Scientist: The target is a YcfA family protein from Bacteroidales: MYNRSNITTFAVLKLNKRSMKVVKVSKIIHDLEKAGWRMDRMRGSHREYVHPTKKGTVTVNGKKSDDVCGFLLKSIERQSGMKF

The starting binder is this nanobody, numbered sequentially along its chain: QVQLQESGGGLVQAGGSLRLSCAASAAISSFIWVGWYRQAPGKERAAAAAAVGDTPYYAADSVKGRFTISRDNAKNTVYLQMNSLKPEDTAVYYCAARSSGGRGLQYWGQGTQVTVSS

This is the structural model for those sequences.
Amino acid sequence: MYNRSNITTFAVLKLNKRSMKVVKVSKIIHDLEKAGWRMDRMRGSHREYVHPTKKGTVTVNGKKSDDVCGFLLKSIERQSGMKF
Amino acid sequence: QVQLQESGGGLVQAGGSLRLSCAASAAISSFIWVGWYRQAPGKERAAAAAAVGDTPYYAADSVKGRFTISRDNAKNTVYLQMNSLKPEDTAVYYCAARSSGGRGLQYWGQGTQVTVSS
Repeated sequence: MYNRSNITTFAVLKLNKRSMKVVKVSKIIHDLEKAGWRMDRMRGSHREYVHPTKKGTVTVNGKKSDDVCGFLLKSIERQSGMKF
Repeated sequence: QVQLQESGGGLVQAGGSLRLSCAASAAISSFIWVGWYRQAPGKERAAAAAAVGDTPYYAADSVKGRFTISRDNAKNTVYLQMNSLKPEDTAVYYCAARSSGGRGLQYWGQGTQVTVSS
């Protein structure tokens, strides 16, 4: 019974982990550029991307080797209109 | 410092065609894109088409299939071929070029009027 409770807890955590997508900064940059986004400005590790026929900017923070997930990944998806 | 000069605008009947030209004072290959934007009376300026290198991008639905952007790097000139023109295409058309390295480093021409009559 206590093993079943622990298994249920781990199963819920596994489902939450499985639904959380993780994407490399390098992949995000590659996909943005393939879709026509170009880096307009960089301040430290803060990259701002613009597109000639789409409004707004896409902000990508971090080194190319870094991972992006959760709220930060969702923010990039909202800004770009893309899924990664 | 960079100058863009549009030409080819004018009055045309619906269903007609126009070709706009934009001559640049610097090599167009030095920009991250060169494109065409338009502003109808009472509307915000909006993208029509742009070239990022050799890859064209068009504003969705309203211009797709009717407009074609092209460029001639040897002449430092970007063209917008506009076919099947409609009265809603009436606007001032601006050439624009974007340099790398900063927000607001977009150069604009003075604009050319396109008027499409029914």

Colleague: All the structures and binding outcomes here are computed predictions, not measurements.

Scientist: Does P56S+Y57H+G102Y in the binder make the association less stable?

Colleague: Yes, it is predicted to be far less stable. In the starting design, our template, Y57 in CDR2 rests against target A35, G36 and H51 and hydrogen-bonds to the G36 backbone. Binder P56 makes no steady contact, and G102 grazes target D40. The candidate has no reliable pose, so the cause is unclear.

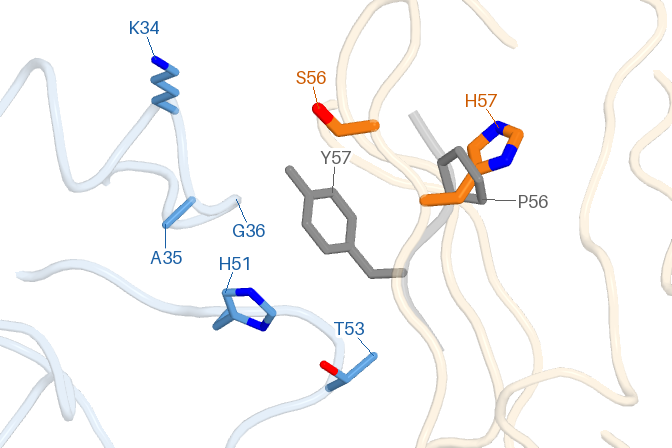
Y57H and P56S near target G36 and H51, with old side chains gray, new ones orange and target residues blue. Dashes in these pictures mark polar contacts in a single prediction; the text goes by what most predictions agree on, which may be fewer bonds.

Scientist: Can I order A50I+V52E+G102N without worrying about losing binding?

Colleague: No, predicted binding drops sharply, with no dependable pose. Binder A50 and V52 both sit against target P52, and V52 also meets target R38. Isoleucine may crowd that proline, while glutamate may bury a charge beside it.

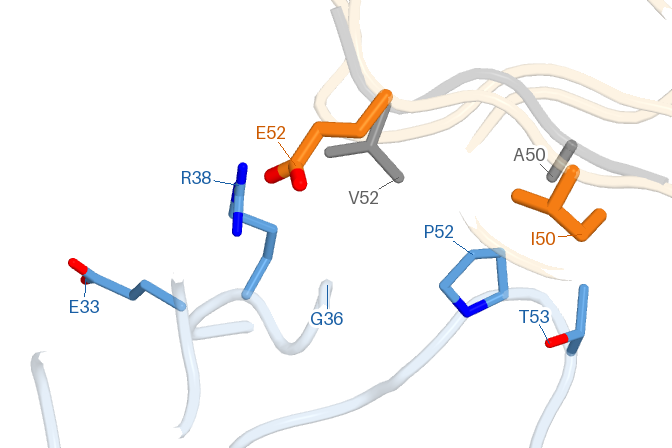
V52E and A50I overlaid on the template's pose, near target R38 and P52.

Scientist: Briefly, what is the expected effect of I32S+Y57Q+Y58H?

Colleague: It is expected to diminish binding greatly, and no convincing complex emerges. Binder I32 in CDR1 leans on target R38, while Y58 skims target T53. Serine and glutamine plausibly lack the packing surface that I32 and Y57 supply.

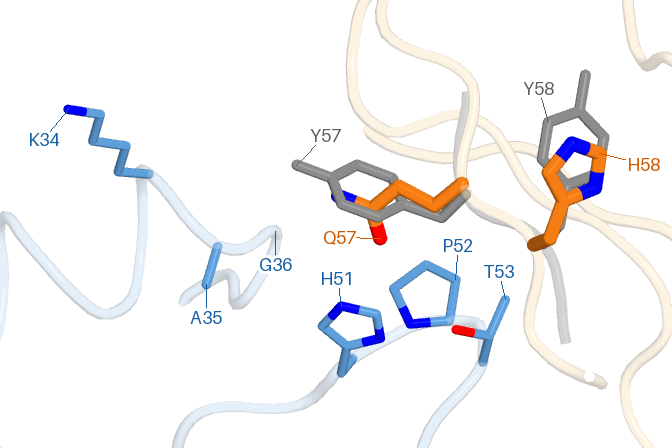
Y57Q and Y58H overlaid on the template's pose, near target G36, H51 and T53.

Scientist: Would I32V+W33F+Y58L likely compromise the binder's hold?

Colleague: Yes, the modelled hold weakens. Valine still meets target R38, and leucine still skims T53. But binder W33 in CDR1 spans target R38, V50, H51 and P52, whereas phenylalanine reaches only V50 and P52. The smaller ring is the likeliest cause, though it isn't tested alone.

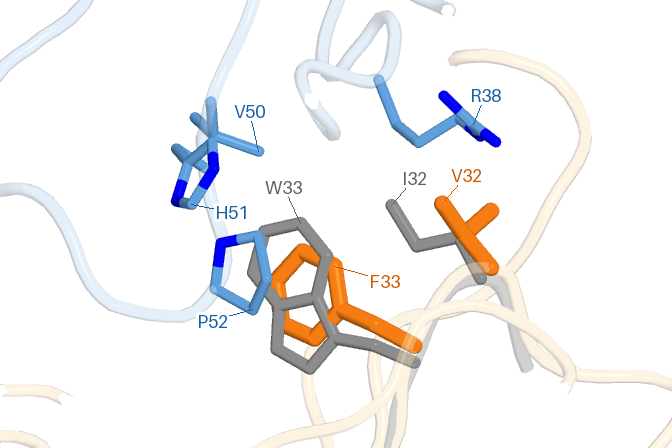
W33F and I32V near target R38, V50, H51 and P52.

Scientist: Rate A50H+Y58Q+G102N as a modification to binding.

Colleague: Very harmful, by prediction, with no trustworthy pose. Binder Y58 and G102 hardly engage the target, so suspicion falls on A50H, which puts a polar ring where a methyl group meets target P52.

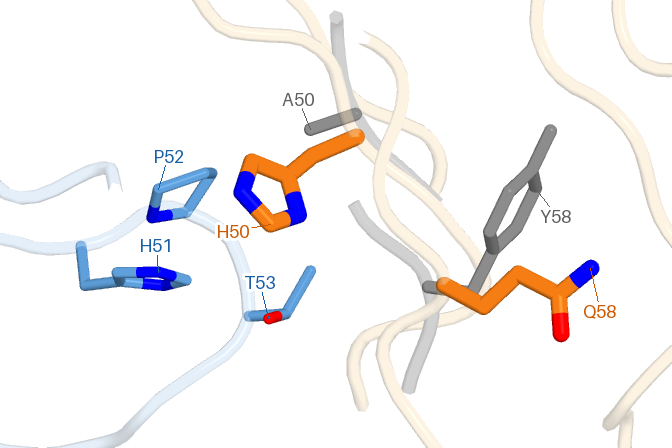
A50H and Y58Q overlaid on the template's pose, near target P52 and T53.

Scientist: Does I32Y+V52W+Y58N destabilize the association?

Colleague: Yes, computed stability falls steeply, and the binder's placement becomes uncertain. Its I32 and V52 both lie against target R38, and two bulky aromatics may not fit there.

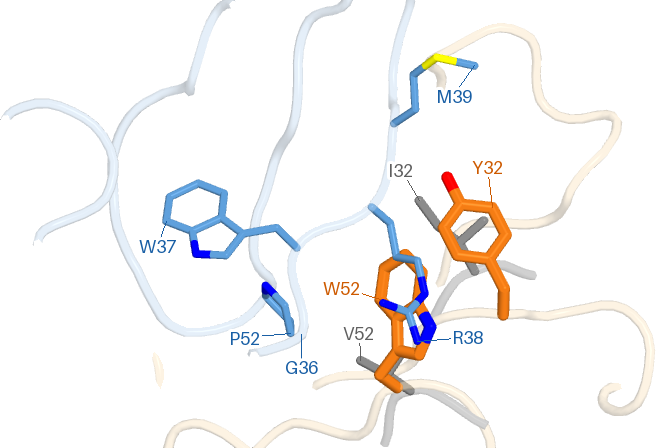
V52W and I32Y overlaid on the template's pose, near target R38 and P52.

Scientist: Can I order W33E+Y57L+G102K and expect to keep binding?

Colleague: No, expect a severe loss. No clear pose forms. Binder W33 and Y57 both contact target H51, and removing both rings probably strips away much of the packing.

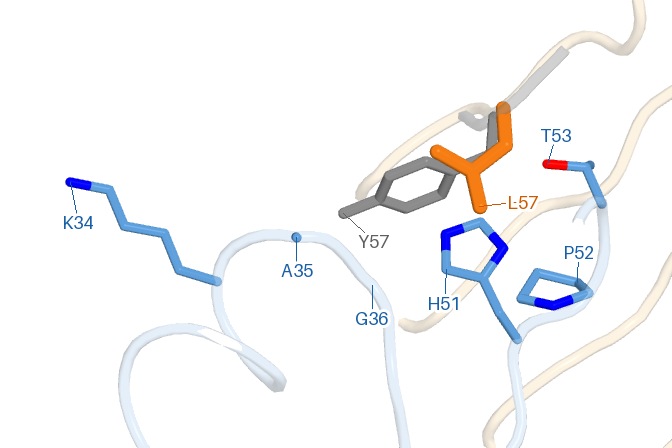
Y57L overlaid on the template's pose, near target A35, G36 and H51.

Scientist: For my report, what should I32Q+G101N+R103P do to binding?

Colleague: It is expected to enhance binding, and this candidate becomes the template. Binder Q32 keeps the packing against target R38 and adds a hydrogen bond to the M39 backbone. In CDR3, R103 only grazes target D40, whereas proline settles against R41, perhaps also stiffening the loop and removing charge repulsion. Binder position 101 makes no steady contact either way. No single mutation can take the credit.

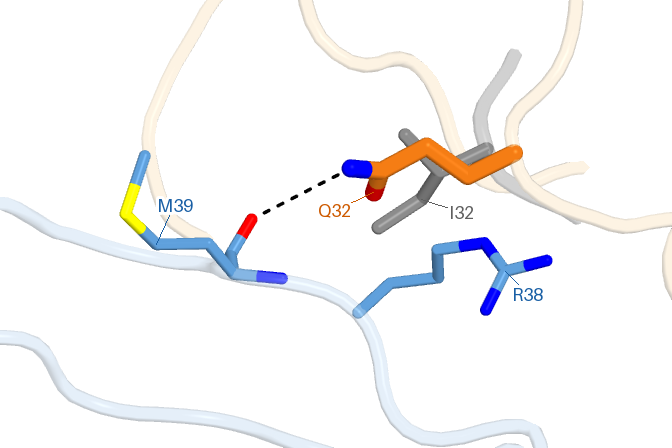
I32Q near target R38 and M39.

Scientist: Would Q32W+Y57N+A59N loosen the hold?

Colleague: Yes, drastically in the prediction, leaving no reliable pose. Template Y57 hydrogen-bonds to the backbone of target K34, A35 and G36, which asparagine is probably too short to reach. Tryptophan may also forfeit Q32's bond to target M39. Binder A59 only brushes target T53.

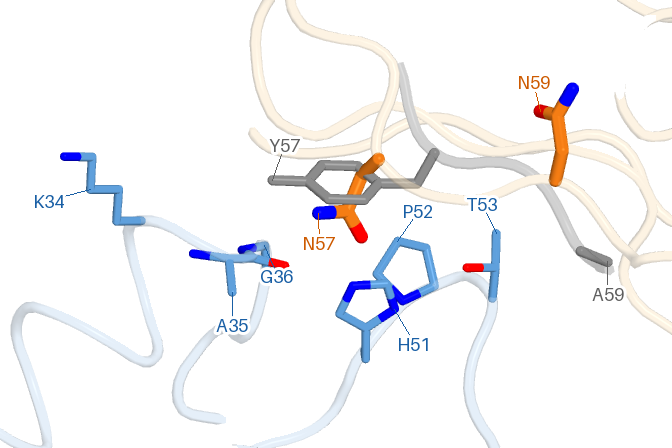
Y57N and A59N overlaid on the template's pose, near target K34, G36 and T53.

Scientist: How do you rate Q32G+Y57H+P103R?

Colleague: Strongly harmful to predicted binding. Glycine loses hold of target R38 and M39. Histidine touches target H51 and T53 without tyrosine's backbone bonds, and arginine trades packing against target R41 for a glancing contact with D40. A new hydrogen bond from binder R98 to the target M39 backbone apparently cannot compensate.

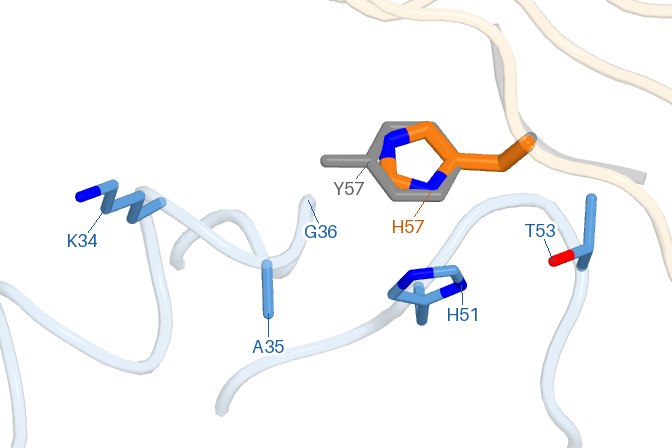
Y57H near target G36, H51 and T53.

Scientist: Does Y57R+Y58F+R98I make the complex less stable?

Colleague: Yes, much less stable as modelled, with no settled pose. Binder R98 in CDR3 forms a salt bridge with target D40, which isoleucine cannot do. Flexible, charged arginine may also substitute poorly for the Y57 ring.

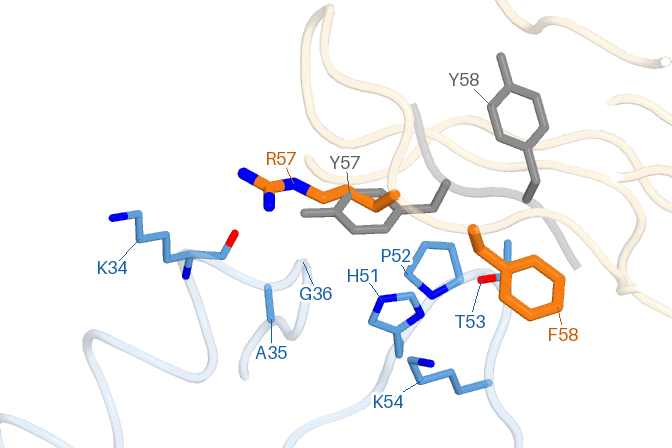
Y57R and Y58F overlaid on the template's pose, near target G36, H51 and T53.

Scientist: Can I order Q32L+Y57H+G102Y without sacrificing binding?

Colleague: Yes, predicted binding improves, making this the template. Leucine lies against target R38, which binder V52 now contacts again. Histidine rests on target G36 and H51, while binder Y102 has no steady partner. The hydrogen bonds from Q32 and Y57 vanish, so the contacts don't readily explain the gain. Y57H+G102Y fares badly alongside P56S in the starting design, suggesting that context matters.

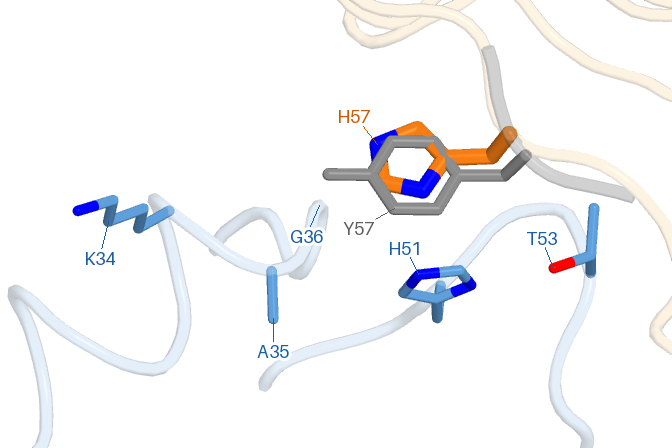
Y57H near target A35, G36 and H51.

Scientist: In short, what do you expect from L32S+W33H+R98V?

Colleague: Greatly diminished binding is expected, and no credible pose appears. Serine and histidine offer less surface to the patch around target R38, and valine cannot pair with the charge on D40. Any of these could contribute.

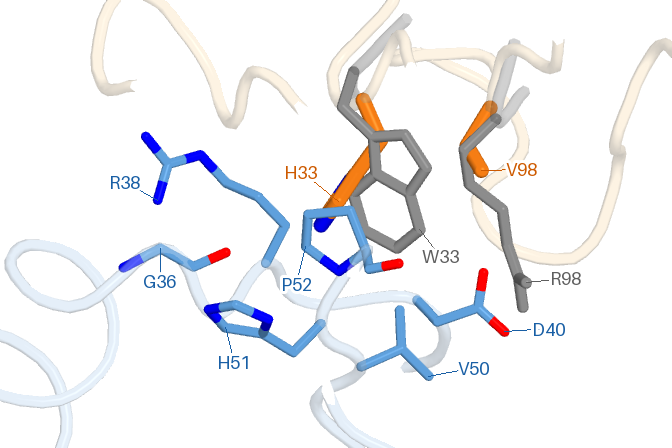
W33H and R98V overlaid on the template's pose, near target R38, D40 and P52.

Scientist: Would A50Y+H57L+R98K compromise the hold?

Colleague: Yes, the computed hold is far weaker and the pose unresolved. Tyrosine may crowd target P52, consistent with the other enlargements of binder A50. Leucine also removes the ring beside target H51, and lysine, though positive, reaches less far toward D40.

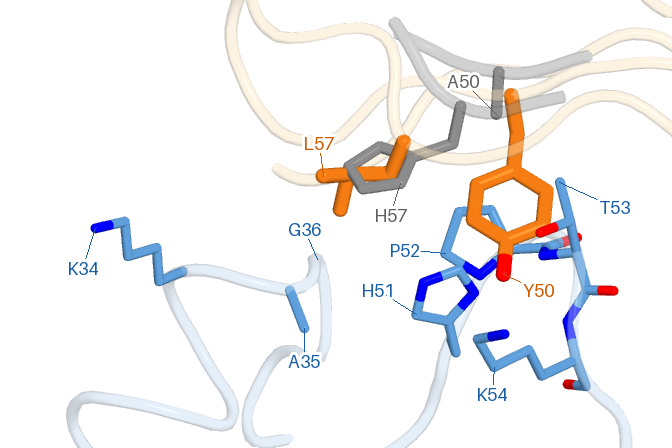
H57L and A50Y overlaid on the template's pose, near target H51 and P52.

Scientist: Rate Y58L+P103K+G104R for binding.

Colleague: Harmful, according to the prediction. Binder K103 gives up proline's packing on target R41 for a backbone hydrogen bond with D40. R104 keeps glycine's bond to target D40 and packs against D40 and R41, but brings two positive charges together. That repulsion, or binder H57 losing target G36, may outweigh the contacts gained by binder L32 and Y102. Position 58 still only skims target T53.

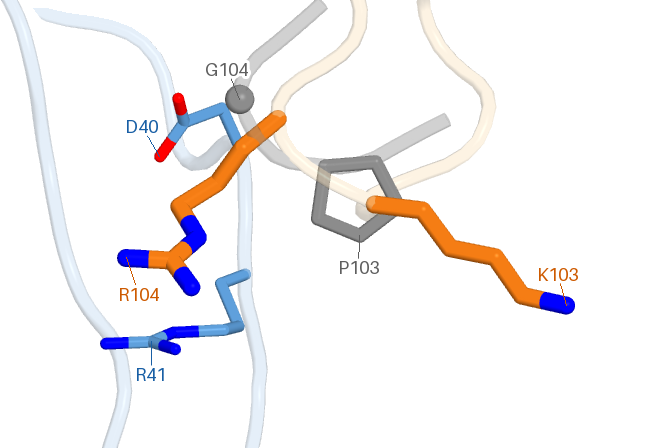
G104R and P103K near target D40 and R41.

Scientist: Is the association less stable with H57Y+Y58N+N101G?

Colleague: Yes, far less, as predicted. Tyrosine regains bonds to the target K34 and G36 backbone, binder Y102 meets target M39 and D40, and the new asparagine and glycine make only faint contact. However, binder W33 loses target R38 and P103 loses target R41, which may matter more.

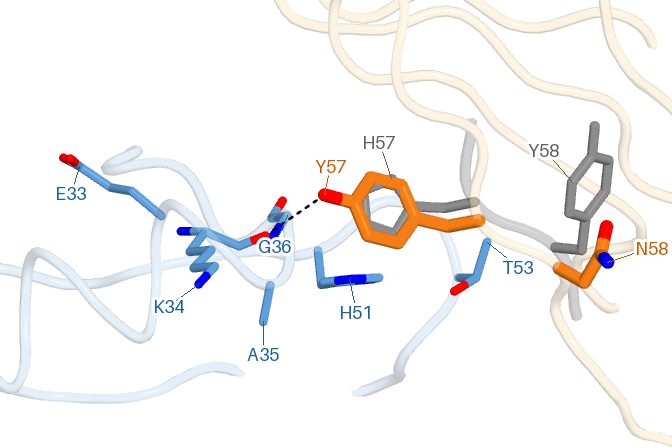
H57Y and Y58N near target K34, G36, H51 and T53.

Scientist: Is W33M+V52E+P103N safe to order, as far as binding goes?

Colleague: No, binding is expected to fall heavily, with no dependable pose. The broad W33 ring goes, a charge replaces valine beside target P52, and the proline against target R41 disappears. Packing probably suffers at all three sites.

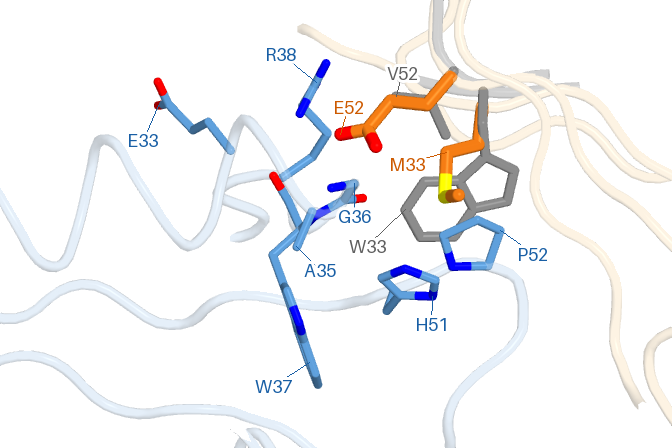
W33M and V52E overlaid on the template's pose, near target R38, H51 and P52.

Scientist: What is the expected effect of L32N+H57Y+P103R?

Colleague: It is expected to diminish binding sharply. Asparagine scarcely reaches target R38, where leucine packs, and arginine lies against target D40 instead of R41. Tyrosine adds contacts with target A35 and T53 and a bond to the G36 backbone, apparently too little to compensate.

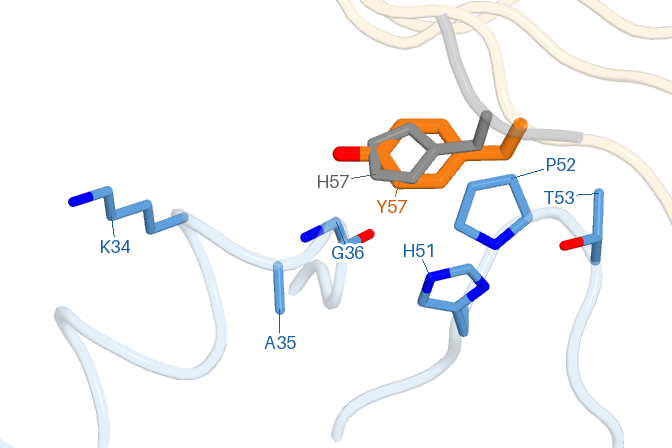
H57Y near target A35, G36, H51 and T53.

Scientist: Which design comes out best overall?

Colleague: The one carrying I32L+Y57H+G101N+G102Y+R103P relative to the start. It has a confidently modelled interface and far better predicted binding than the starting design: QVQLQESGGGLVQAGGSLRLSCAASAAISSFLWVGWYRQAPGKERAAAAAAVGDTPHYAADSVKGRFTISRDNAKNTVYLQMNSLKPEDTAVYYCAARSSNYPGLQYWGQGTQVTVSS

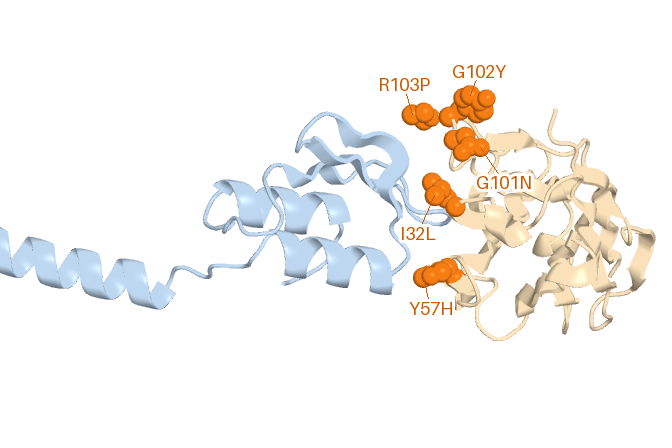
The final complex, with the target pale blue, the binder pale orange and side chains that differ from the start as orange spheres.

Scientist: What does this target want from a binder?

Colleague: The predictions favor close packing around target R38, V50, H51 and P52. On the binder, that means a broad tryptophan at 33, a small alanine at 50 and a compact, nonpolar valine at 52. Position 32 needs enough side chain to lie against target R38, as leucine or glutamine does. Position 57 suits a ring against target G36 and H51, histidine or tyrosine depending on context.

In CDR3, they favor R98 pairing with target D40, G104 bonding to that same residue through its backbone, and P103 resting on target R41. In the binder's framework, Y37 bonds to the target P52 backbone and A47 meets target T53, though neither is varied.

Because the mutations come in groups, the warnings are inferences. Avoid shrinking binder W33, enlarging A50, putting bulk or charge at 52, replacing R98 or P103, or bringing positive charge near target R41. Extra hydrogen bonds do not seem to repay the loss of central packing.